# Sequence changes in a minibinder against a DUF192 domain-containing protein

The target was a DUF192 domain-containing protein from *Idiomarina tyrosinivorans*.

Target sequence: MQGAQTLWPRATLMKQFSQRLIGLIGRQHLHADEAYWFPYCRAIHTFGMQQPLDLIAVDKGMQIVAVERFVLPNRSCRFRGAYGVIETLAGCYWPLEHWIGRVLTIEQGGSDESNSCRIDLCER

Starting binder sequence: VEKFKIGDFRFFIVEGNIWVFDKKLGYMVKAYYLKDNTYYFKFKEGDKERTYYIYYDKKKKVLLLLN

The two are predicted to dock like this:
């Protein structure tokens, strides 16, 4: 996609509902260029997390519909109407609230990592 | 969320806690209270660990890096 802006180059696709709790348990340091993409998900919990998160909810068209900043460990959030949720380290540089309505894309990574992906902001 | 910038550090005050992001290292740690408006936090780079001290006055909205 020409003109697309990469937001998180080191994202991981979390296909199963149970992966949100297991896949992040034990992480000591989340880096700012990482994200975790949970499709088919309207509710998340941060139990077992070591750092706060920024949460980005998207609809079925991959449009950003909600942003929650600095969600502390041991919390839960629900996003009515969401198709899925992206989790990233709190304090994300991108001005996400100004981008509600913009479309994200998920670009699959190399073939050796089936769940590796990149999350881009589509050009208007 | 109250925020401060000092060099490569970004400080975030959330629900009475101080979180520190190091732009160069790319990750975030929690600052811990010591005494007299003084807090400390630590960052690890390879096998080296460095401790930093800050003064934070909530009423005056001032945060200072002490070392």
């Amino acid at each position: 996609m020409q003109g697309a802006q990469t937001l998180w180059p080191r994202a991981t696709l979390m296909k199963q509902f149970s992966q949100r709790l297991i896949g992040l348990i034990g992480r000591q340091h989340l880096h700012a260029d990482e994200a975790y993409w949970f499709p088919y998900c309207r509710a998340i919990h941060t139990f077992g997390m070591q750092q706060p998160l920024d949460l980005i909810a998207v609809d079925k068209g991959m449009q950003i519909v909600a942003v929650e900043r600095f969600v502390l460990p041991n919390r839960s959030c629900r996003f009515r109407g969401a198709y899925g949720v992206i989790e990233t380290l709190a304090g994300c540089y991108w001005p996400l609230e100004h981008w509600i309505g913009r479309v994200l894309t998920i670009e699959q990574g190399g073939s050796d990592e089936s769940n590796s992906c990149r999350i881009d902001l589509c050009e208007r | 969320v109250e925020k401060f910038k000092i060099g490569d550090f970004r400080f975030f005050i959330v629900e009475g806690n101080i979180w520190v992001f190091d732009k160069k290292l790319g990750y975030m740690v929690k600052a811990y209270y010591l005494k007299d408006n003084t807090y400390y936090f630590k960052f690890k780079e390879g096998d080296k660990e460095r401790t930093y001290y800050i003064y934070y006055d909530k009423k005056k909205k001032v945060l200072l890096l002490l070392n």

All structures and binding outcomes described here were computed, not measured.

## 1. F21M/Y27E

Once F21M/Y27E was introduced, the binder was predicted to become a far tighter one, and both changes were carried forward. Binder Phe21, on the third strand, had lain against target Ala32 and Leu89; Met21 kept only Leu89. Tyr27, on the fourth strand, had covered target His29 and His31, whereas Glu27 made just a slight contact with Leu30. The altered positions thus lost contacts, which does not explain the gain. Elsewhere, binder Trp19 exchanged target Gln51 for Phe70, Lys23 reached Tyr93, and the backbone of Met28 hydrogen-bonded to Gln51; these may have contributed.

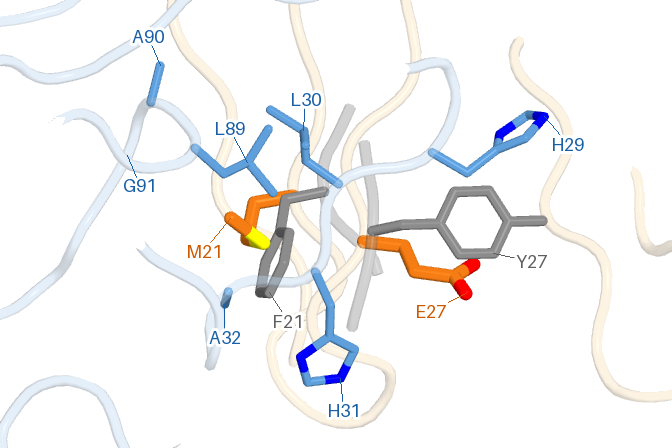
Close-up of F21M and Y27E, with the old side chains in gray, the new ones in orange and target residues including His29, His31 and Leu89 in blue. Each close-up shows one of several predicted models, with close polar atoms joined by dashes; some don't hold up in repeat predictions, and the text doesn't count them.

## 2. F12L/M28E

Regarding the target, the F12L/M28E variant was predicted to be a far worse binder than the parent sequence, which was retained. Phe12, on the second strand, had rested on target Phe70 and Gly91. Met28, on the fourth, had touched Pro52, Phe70, Leu89 and Ala90. No reliable arrangement was predicted for the variant, so its new contacts cannot be described. A likely factor was the placing of a charged Glu28 among largely nonpolar target residues, though F12L may have mattered equally.

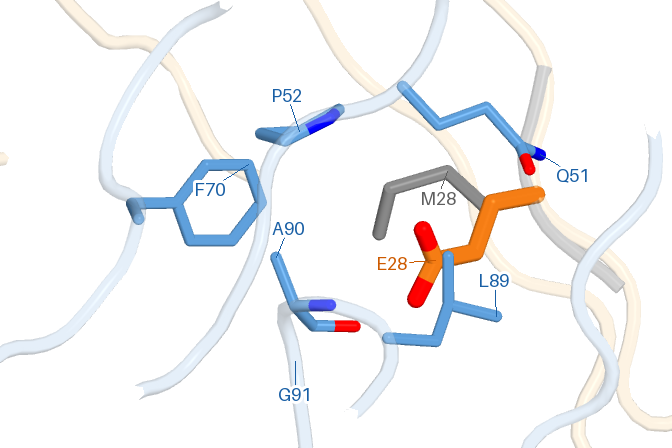
Close-up of M28E, with the variant laid onto the earlier design's pose, near target Pro52, Phe70, Leu89 and Ala90.

## 3. F12I/K23V

It was F12I/K23V that was evaluated next, and the resulting binder was predicted to be a far looser one than the parent sequence, which was kept. The change at position 12 replaced the aromatic ring that touched target Phe70 and Gly91 with a smaller aliphatic side chain. K23V, in a loop, removed the long side chain that had reached target Tyr93. The modelled interface was again unreliable, and the round could not separate the two effects.

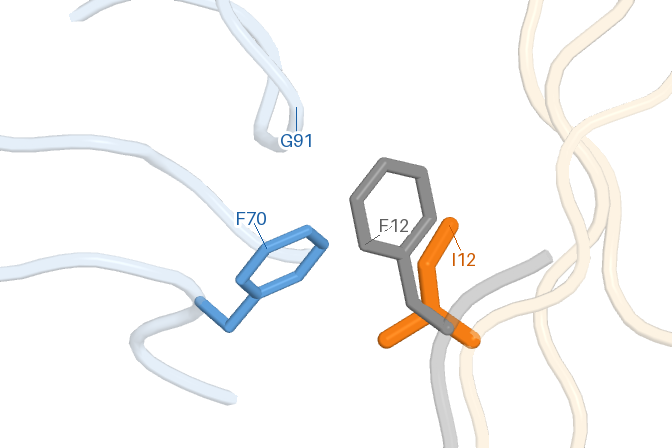
Close-up of F12I beside target Phe70 and Gly91.

## 4. I13V/K23E

With I13V/K23E introduced, the binder was predicted to become a tighter one, and both changes were carried forward. Residue 13, on the second strand, had no steady contact with the target before or after. Glu23 gave up the contact that Lys23 had made with target Tyr93, so that contact was evidently dispensable here. Elsewhere, the side chain of binder Arg10 formed a hydrogen bond to the backbone of target Gly91, and Trp19 regained Gln51. These new contacts may account for part of the gain.

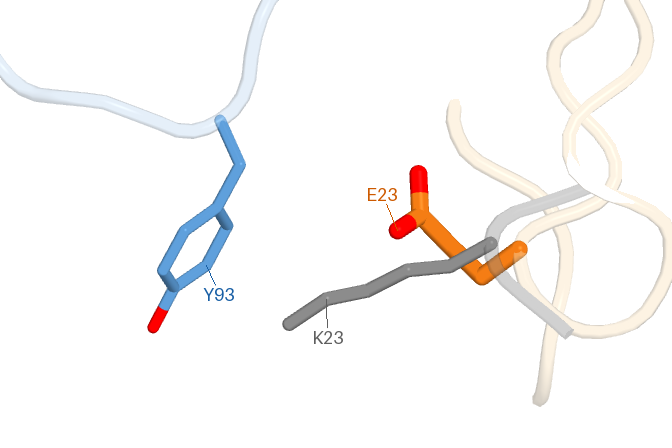
Close-up of K23E beside target Tyr93.

## 5. V14I/E15Y

The V14I/E15Y variant was predicted to be a far worse binder of the target than the parent sequence, which was retained. Val14, on the second strand, had touched target Phe70 and Leu72; Ile14 kept only Phe70. In the adjoining loop, Glu15 had contacted Leu72 and formed a salt bridge with Arg75. Tyr15 preserved the first contact but, being uncharged, could not preserve the second. The lost charge pairing probably contributed, although V14I was not tested separately.

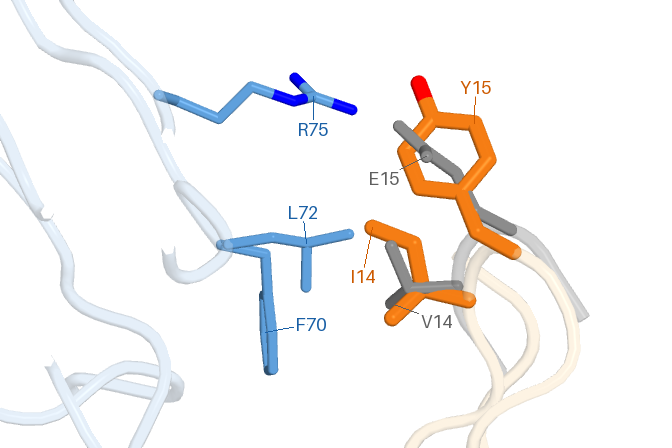
Close-up of V14I and E15Y near target Phe70, Leu72 and Arg75.

## 6. V1M/R50K

V1M/R50K was the next pair evaluated, and the resulting binder was predicted to be tighter than the parent sequence; both changes were carried forward. Val1, in the N-terminal loop, had only grazed target Phe70, while Met1 settled against it. Residue 50, on the seventh strand, was away from the target as either Arg or Lys. The longer nonpolar side chain at position 1 was therefore the more likely source of the gain.

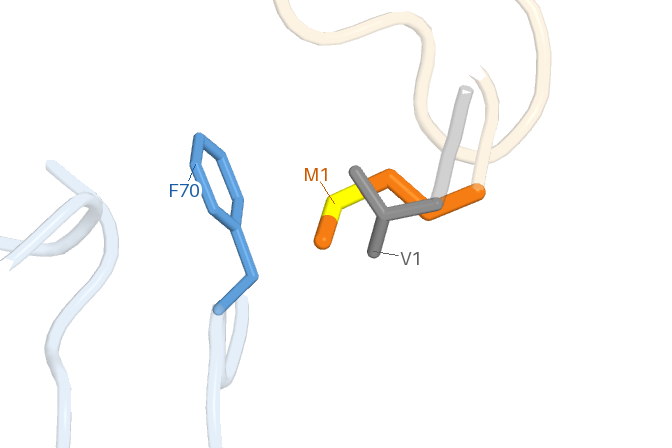
Close-up of V1M beside target Phe70.

## 7. F12L/E15Q

Once F12L/E15Q was introduced, the binder was predicted to become a far weaker one, and the parent sequence stood. Phe12 had covered target Phe70 and Gly91, and Glu15 had paired with Arg75 while touching Leu72. Gln15 was similar in size to Glu but carried no charge, so the salt bridge was no longer possible. No dependable interface was predicted, and the loss could not be divided between the two positions.

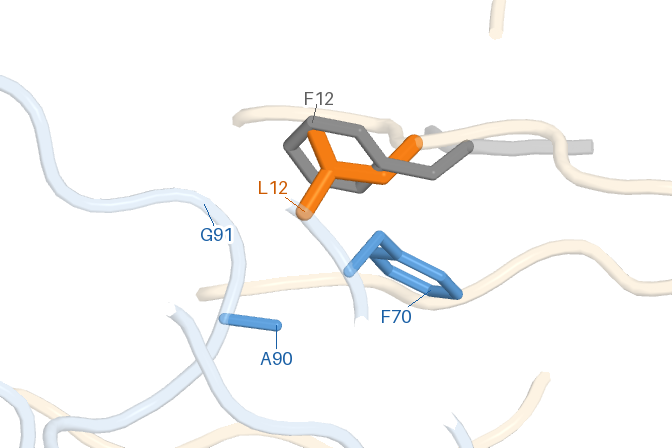
Close-up of F12L near target Phe70, Ala90 and Gly91.

## 8. M1V/W19L

Regarding the target, the M1V/W19L variant was predicted to be a far worse binder than the parent sequence, which was kept. M1V undid the earlier change at the N-terminus. Trp19, on the third strand, had spanned target Gln51, Pro52 and Phe70, and no trustworthy interface was predicted with Leu19. Since Val1 had been present in an earlier parent only moderately weaker by prediction, most of this large loss probably came from replacing the broad Trp ring with a smaller side chain.

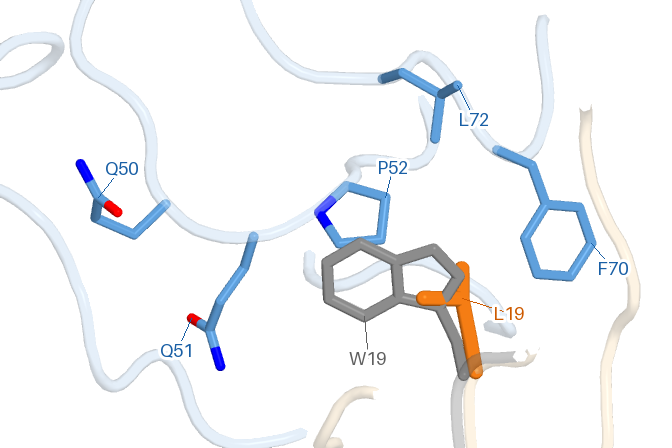
Close-up of W19L near target Gln51, Pro52 and Phe70.

## 9. F12H/G26N

F12H/G26N was evaluated, and the resulting binder was predicted to be far looser than the parent sequence, which was retained. His12 still touched target Phe70 but lost Gly91. Asn26, on the fourth strand, kept the backbone-to-backbone hydrogen bond with target Ala32 and added side-chain contacts with His31 and Ala32. Those additions did not rescue the design. The more polar ring at position 12 may have suited target Phe70 less well, but G26N could also have done harm.

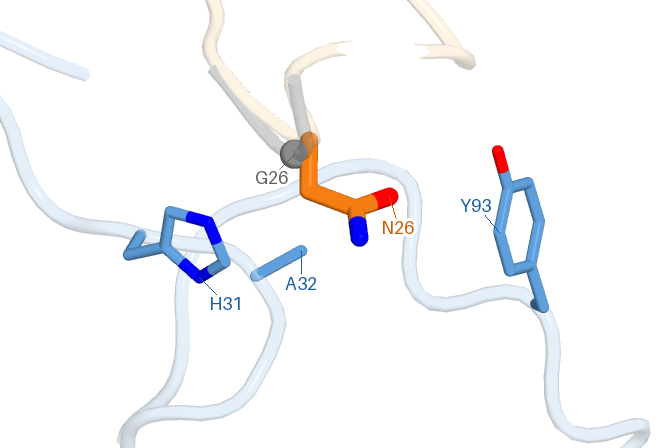
Close-up of G26N near target His31, Ala32 and Tyr93.

## 10. F12M/E27Q

With F12M/E27Q in place, the binder was predicted to become a far weaker one, and the parent sequence was kept. Met12 held on to target Phe70 but not Gly91. Position 27 remained peripheral, its slight contact moving from target His31 to Leu30. Binder Arg10 and Glu23 both gained hydrogen bonds to Tyr93, while Met28 lost Ala90. The loss of the aromatic ring at position 12 was a plausible cause, since the new polar contacts evidently did not compensate.

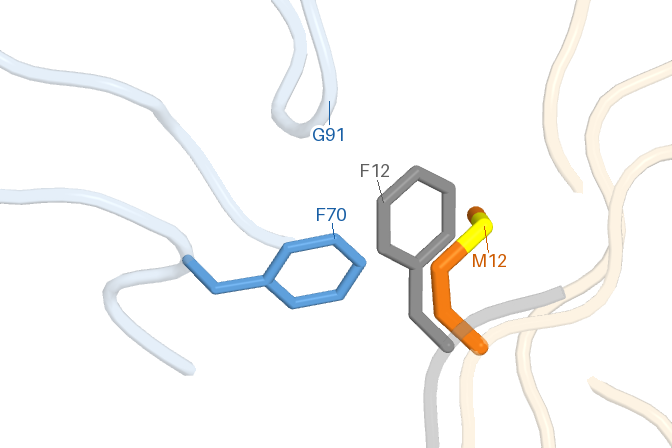
Close-up of F12M beside target Phe70 and Gly91.

## 11. R10S/W19I

The R10S/W19I variant was predicted to be a far worse binder of the target than the parent sequence, which stood. Arg10, on the second strand, had used its side chain to hydrogen-bond to the backbone of target Gly91; Ser10 was much shorter. W19I replaced the ring that had covered Gln51, Pro52 and Phe70 with a smaller aliphatic group. No reliable interface was predicted. Lost reach and lost surface were both plausible causes, and the round did not separate them.

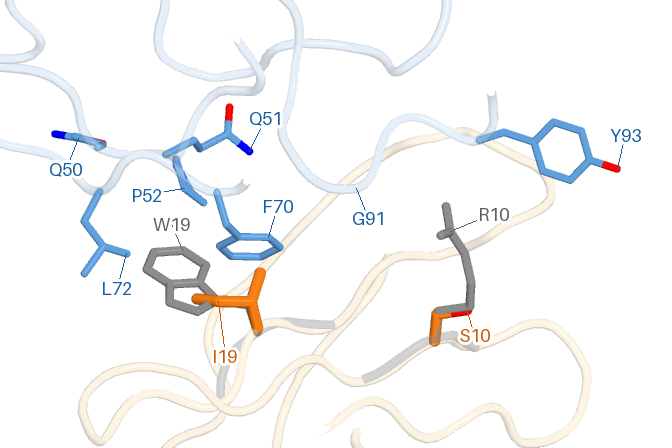
Close-up of R10S and W19I, with the variant laid onto the earlier design's pose, near target Gln51, Pro52, Phe70 and Gly91.

## 12. F12T/V14K

F12T/V14K was evaluated, and the resulting binder was predicted to be far looser than the parent sequence, which was retained. Thr12 kept some contact with target Phe70 but none with Gly91. Lys14 still lay along Leu72, and its side chain hydrogen-bonded to the backbone of Phe70 instead of covering that residue. The exchange of nonpolar surface for polar groups on neighboring parts of one strand probably weakened the fit to Phe70.

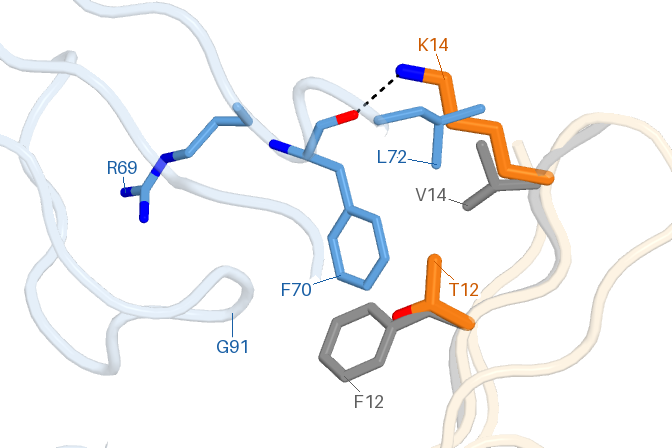
Close-up of F12T and V14K near target Phe70, Leu72 and Gly91.

## 13. Y33P/K50R

Once Y33P/K50R was introduced, the binder was predicted to become neither tighter nor weaker, and the parent sequence was kept. Position 33, on the fifth strand, and position 50, on the seventh, had no steady contact with the target before or after the changes. The neutral result was consistent with both lying outside the interface.

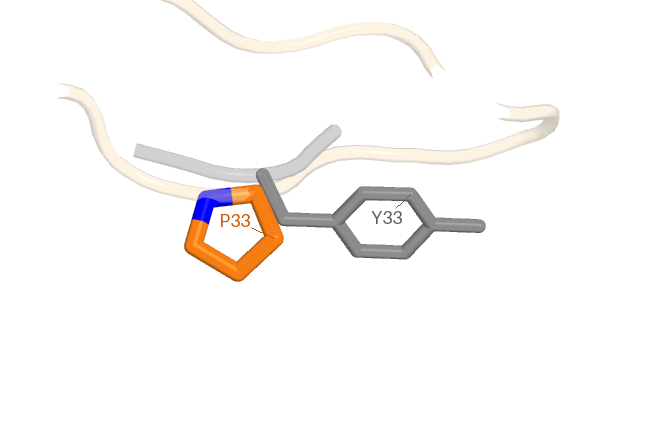
Close-up of Y33P, with no target residue close enough to be drawn.

## 14. F12Y/E15N

Regarding the target, the F12Y/E15N variant was predicted to be a far worse binder than the parent sequence, which was retained. Tyr12 kept an aromatic ring on target Phe70, yet contact with Gly91 disappeared. Asn15 still touched Leu72 but, lacking a charge, lost the salt bridge with Arg75. That loss probably contributed; whether the added hydroxyl group of Tyr12 was also harmful could not be determined.

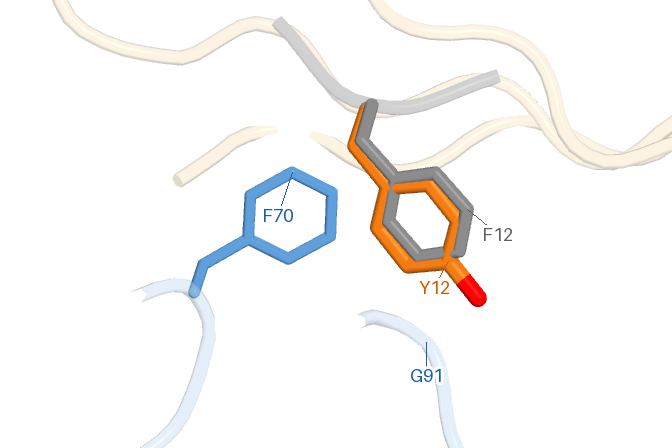
Close-up of F12Y beside target Phe70 and Gly91.

## 15. R10H/L25E

R10H/L25E was evaluated, and the resulting binder was predicted to be far looser than the parent sequence, which stood. His10 lost the side-chain hydrogen bond to the backbone of target Gly91 and only brushed Tyr93. Leu25, in a loop, had formed a hydrogen bond to His31 through its own backbone; with Glu25 that bond was gone and only a slight contact remained. Both losses may have contributed.

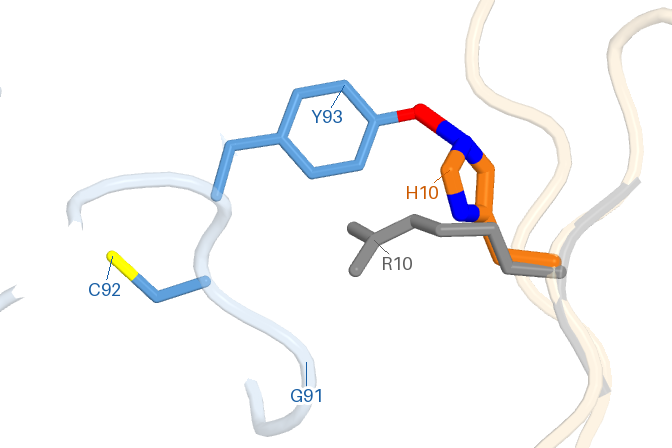
Close-up of R10H near target Gly91, Cys92 and Tyr93.

## 16. E15Y/E27A

With E15Y/E27A introduced, the binder was predicted to become a far weaker one, and the parent sequence was kept. Tyr15 again touched target Leu72 without the salt bridge to Arg75. At position 27, a slight contact with His31 gave way to an equally slight one with Leu30. The missing charge pair was the clearer loss, although E27A was not tested alone.

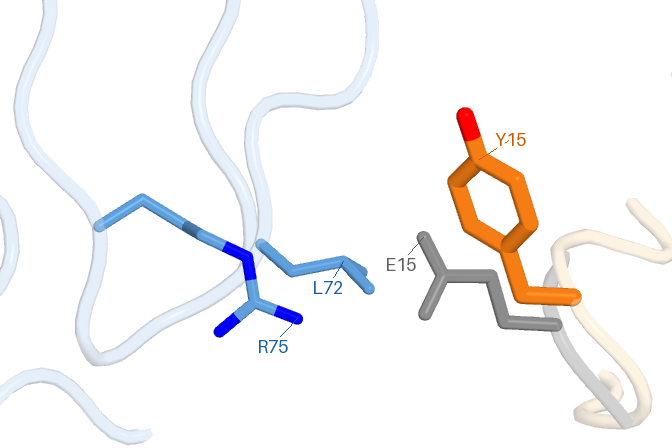
Close-up of E15Y beside target Leu72 and Arg75.

## 17. E15W/M21L

The E15W/M21L variant was predicted to be a far worse binder of the target than the parent sequence, which was retained. Trp15 offered a large surface to target Leu72 but no charge for Arg75. Leu21 met Leu89 and Gly91 only lightly, where Met21 had rested firmly on Leu89. The absent salt bridge was again a likely contributor, with M21L a possible second.

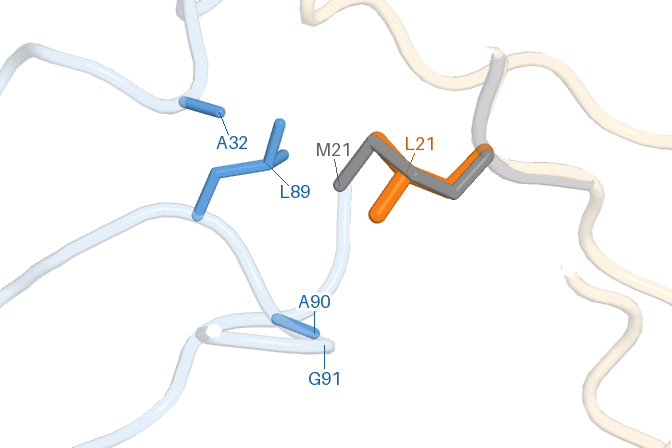
Close-up of M21L near target Ala32, Leu89, Ala90 and Gly91.

## The final design

The best design overall was the parent sequence established by V1M/R50K, which also carried F21M/Y27E and I13V/K23E. It was predicted to bind far more tightly than the starting sequence.

Final binder sequence: MEKFKIGDFRFFVVEGNIWVMDEKLGEMVKAYYLKDNTYYFKFKEGDKEKTYYIYYDKKKKVLLLLN

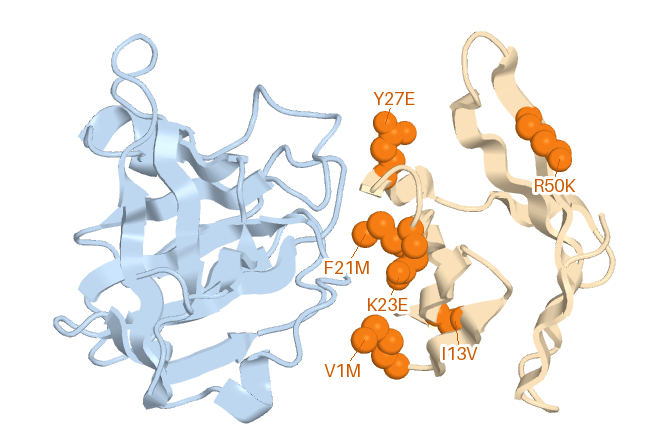
The whole final complex, with the target in pale blue, the binder in pale orange and the side chains that differ from the start as orange spheres.

## What this target wants from a binder

The predictions favored a largely nonpolar surface centered on target Phe70, shared by binder Met1, Phe12, Val14, Trp19 and Met28. Position 12 appeared to need Phe: Leu, Ile, Met, Thr, His and Tyr all accompanied large predicted losses, though always beside a second change. Position 19 favored the broad ring of Trp over Leu or Ile, and position 1 favored Met over Val. Met also seemed suitable at position 21, near target Leu89, and at position 28, where an acidic replacement is best avoided.

Charge mattered at the edges. Glu15 was the only residue tried that paired with target Arg75; Tyr, Gln, Asn and Trp all accompanied large losses. Arg10 was favored for its side-chain hydrogen bond to the backbone of Gly91, which neither Ser nor His reproduced. Backbone hydrogen bonds from residues 25, 26 and 28 completed the interface, and changes at these positions call for caution, since each was tried only once and in company.

Positions 13, 33 and 50 lay away from the target and tolerated the changes tried. Position 23 accepted Glu despite losing Tyr93, while the preference at position 27 remained unresolved. Overall, the predictions favored preserving the nonpolar center and its two charged neighbors, and making further changes one at a time.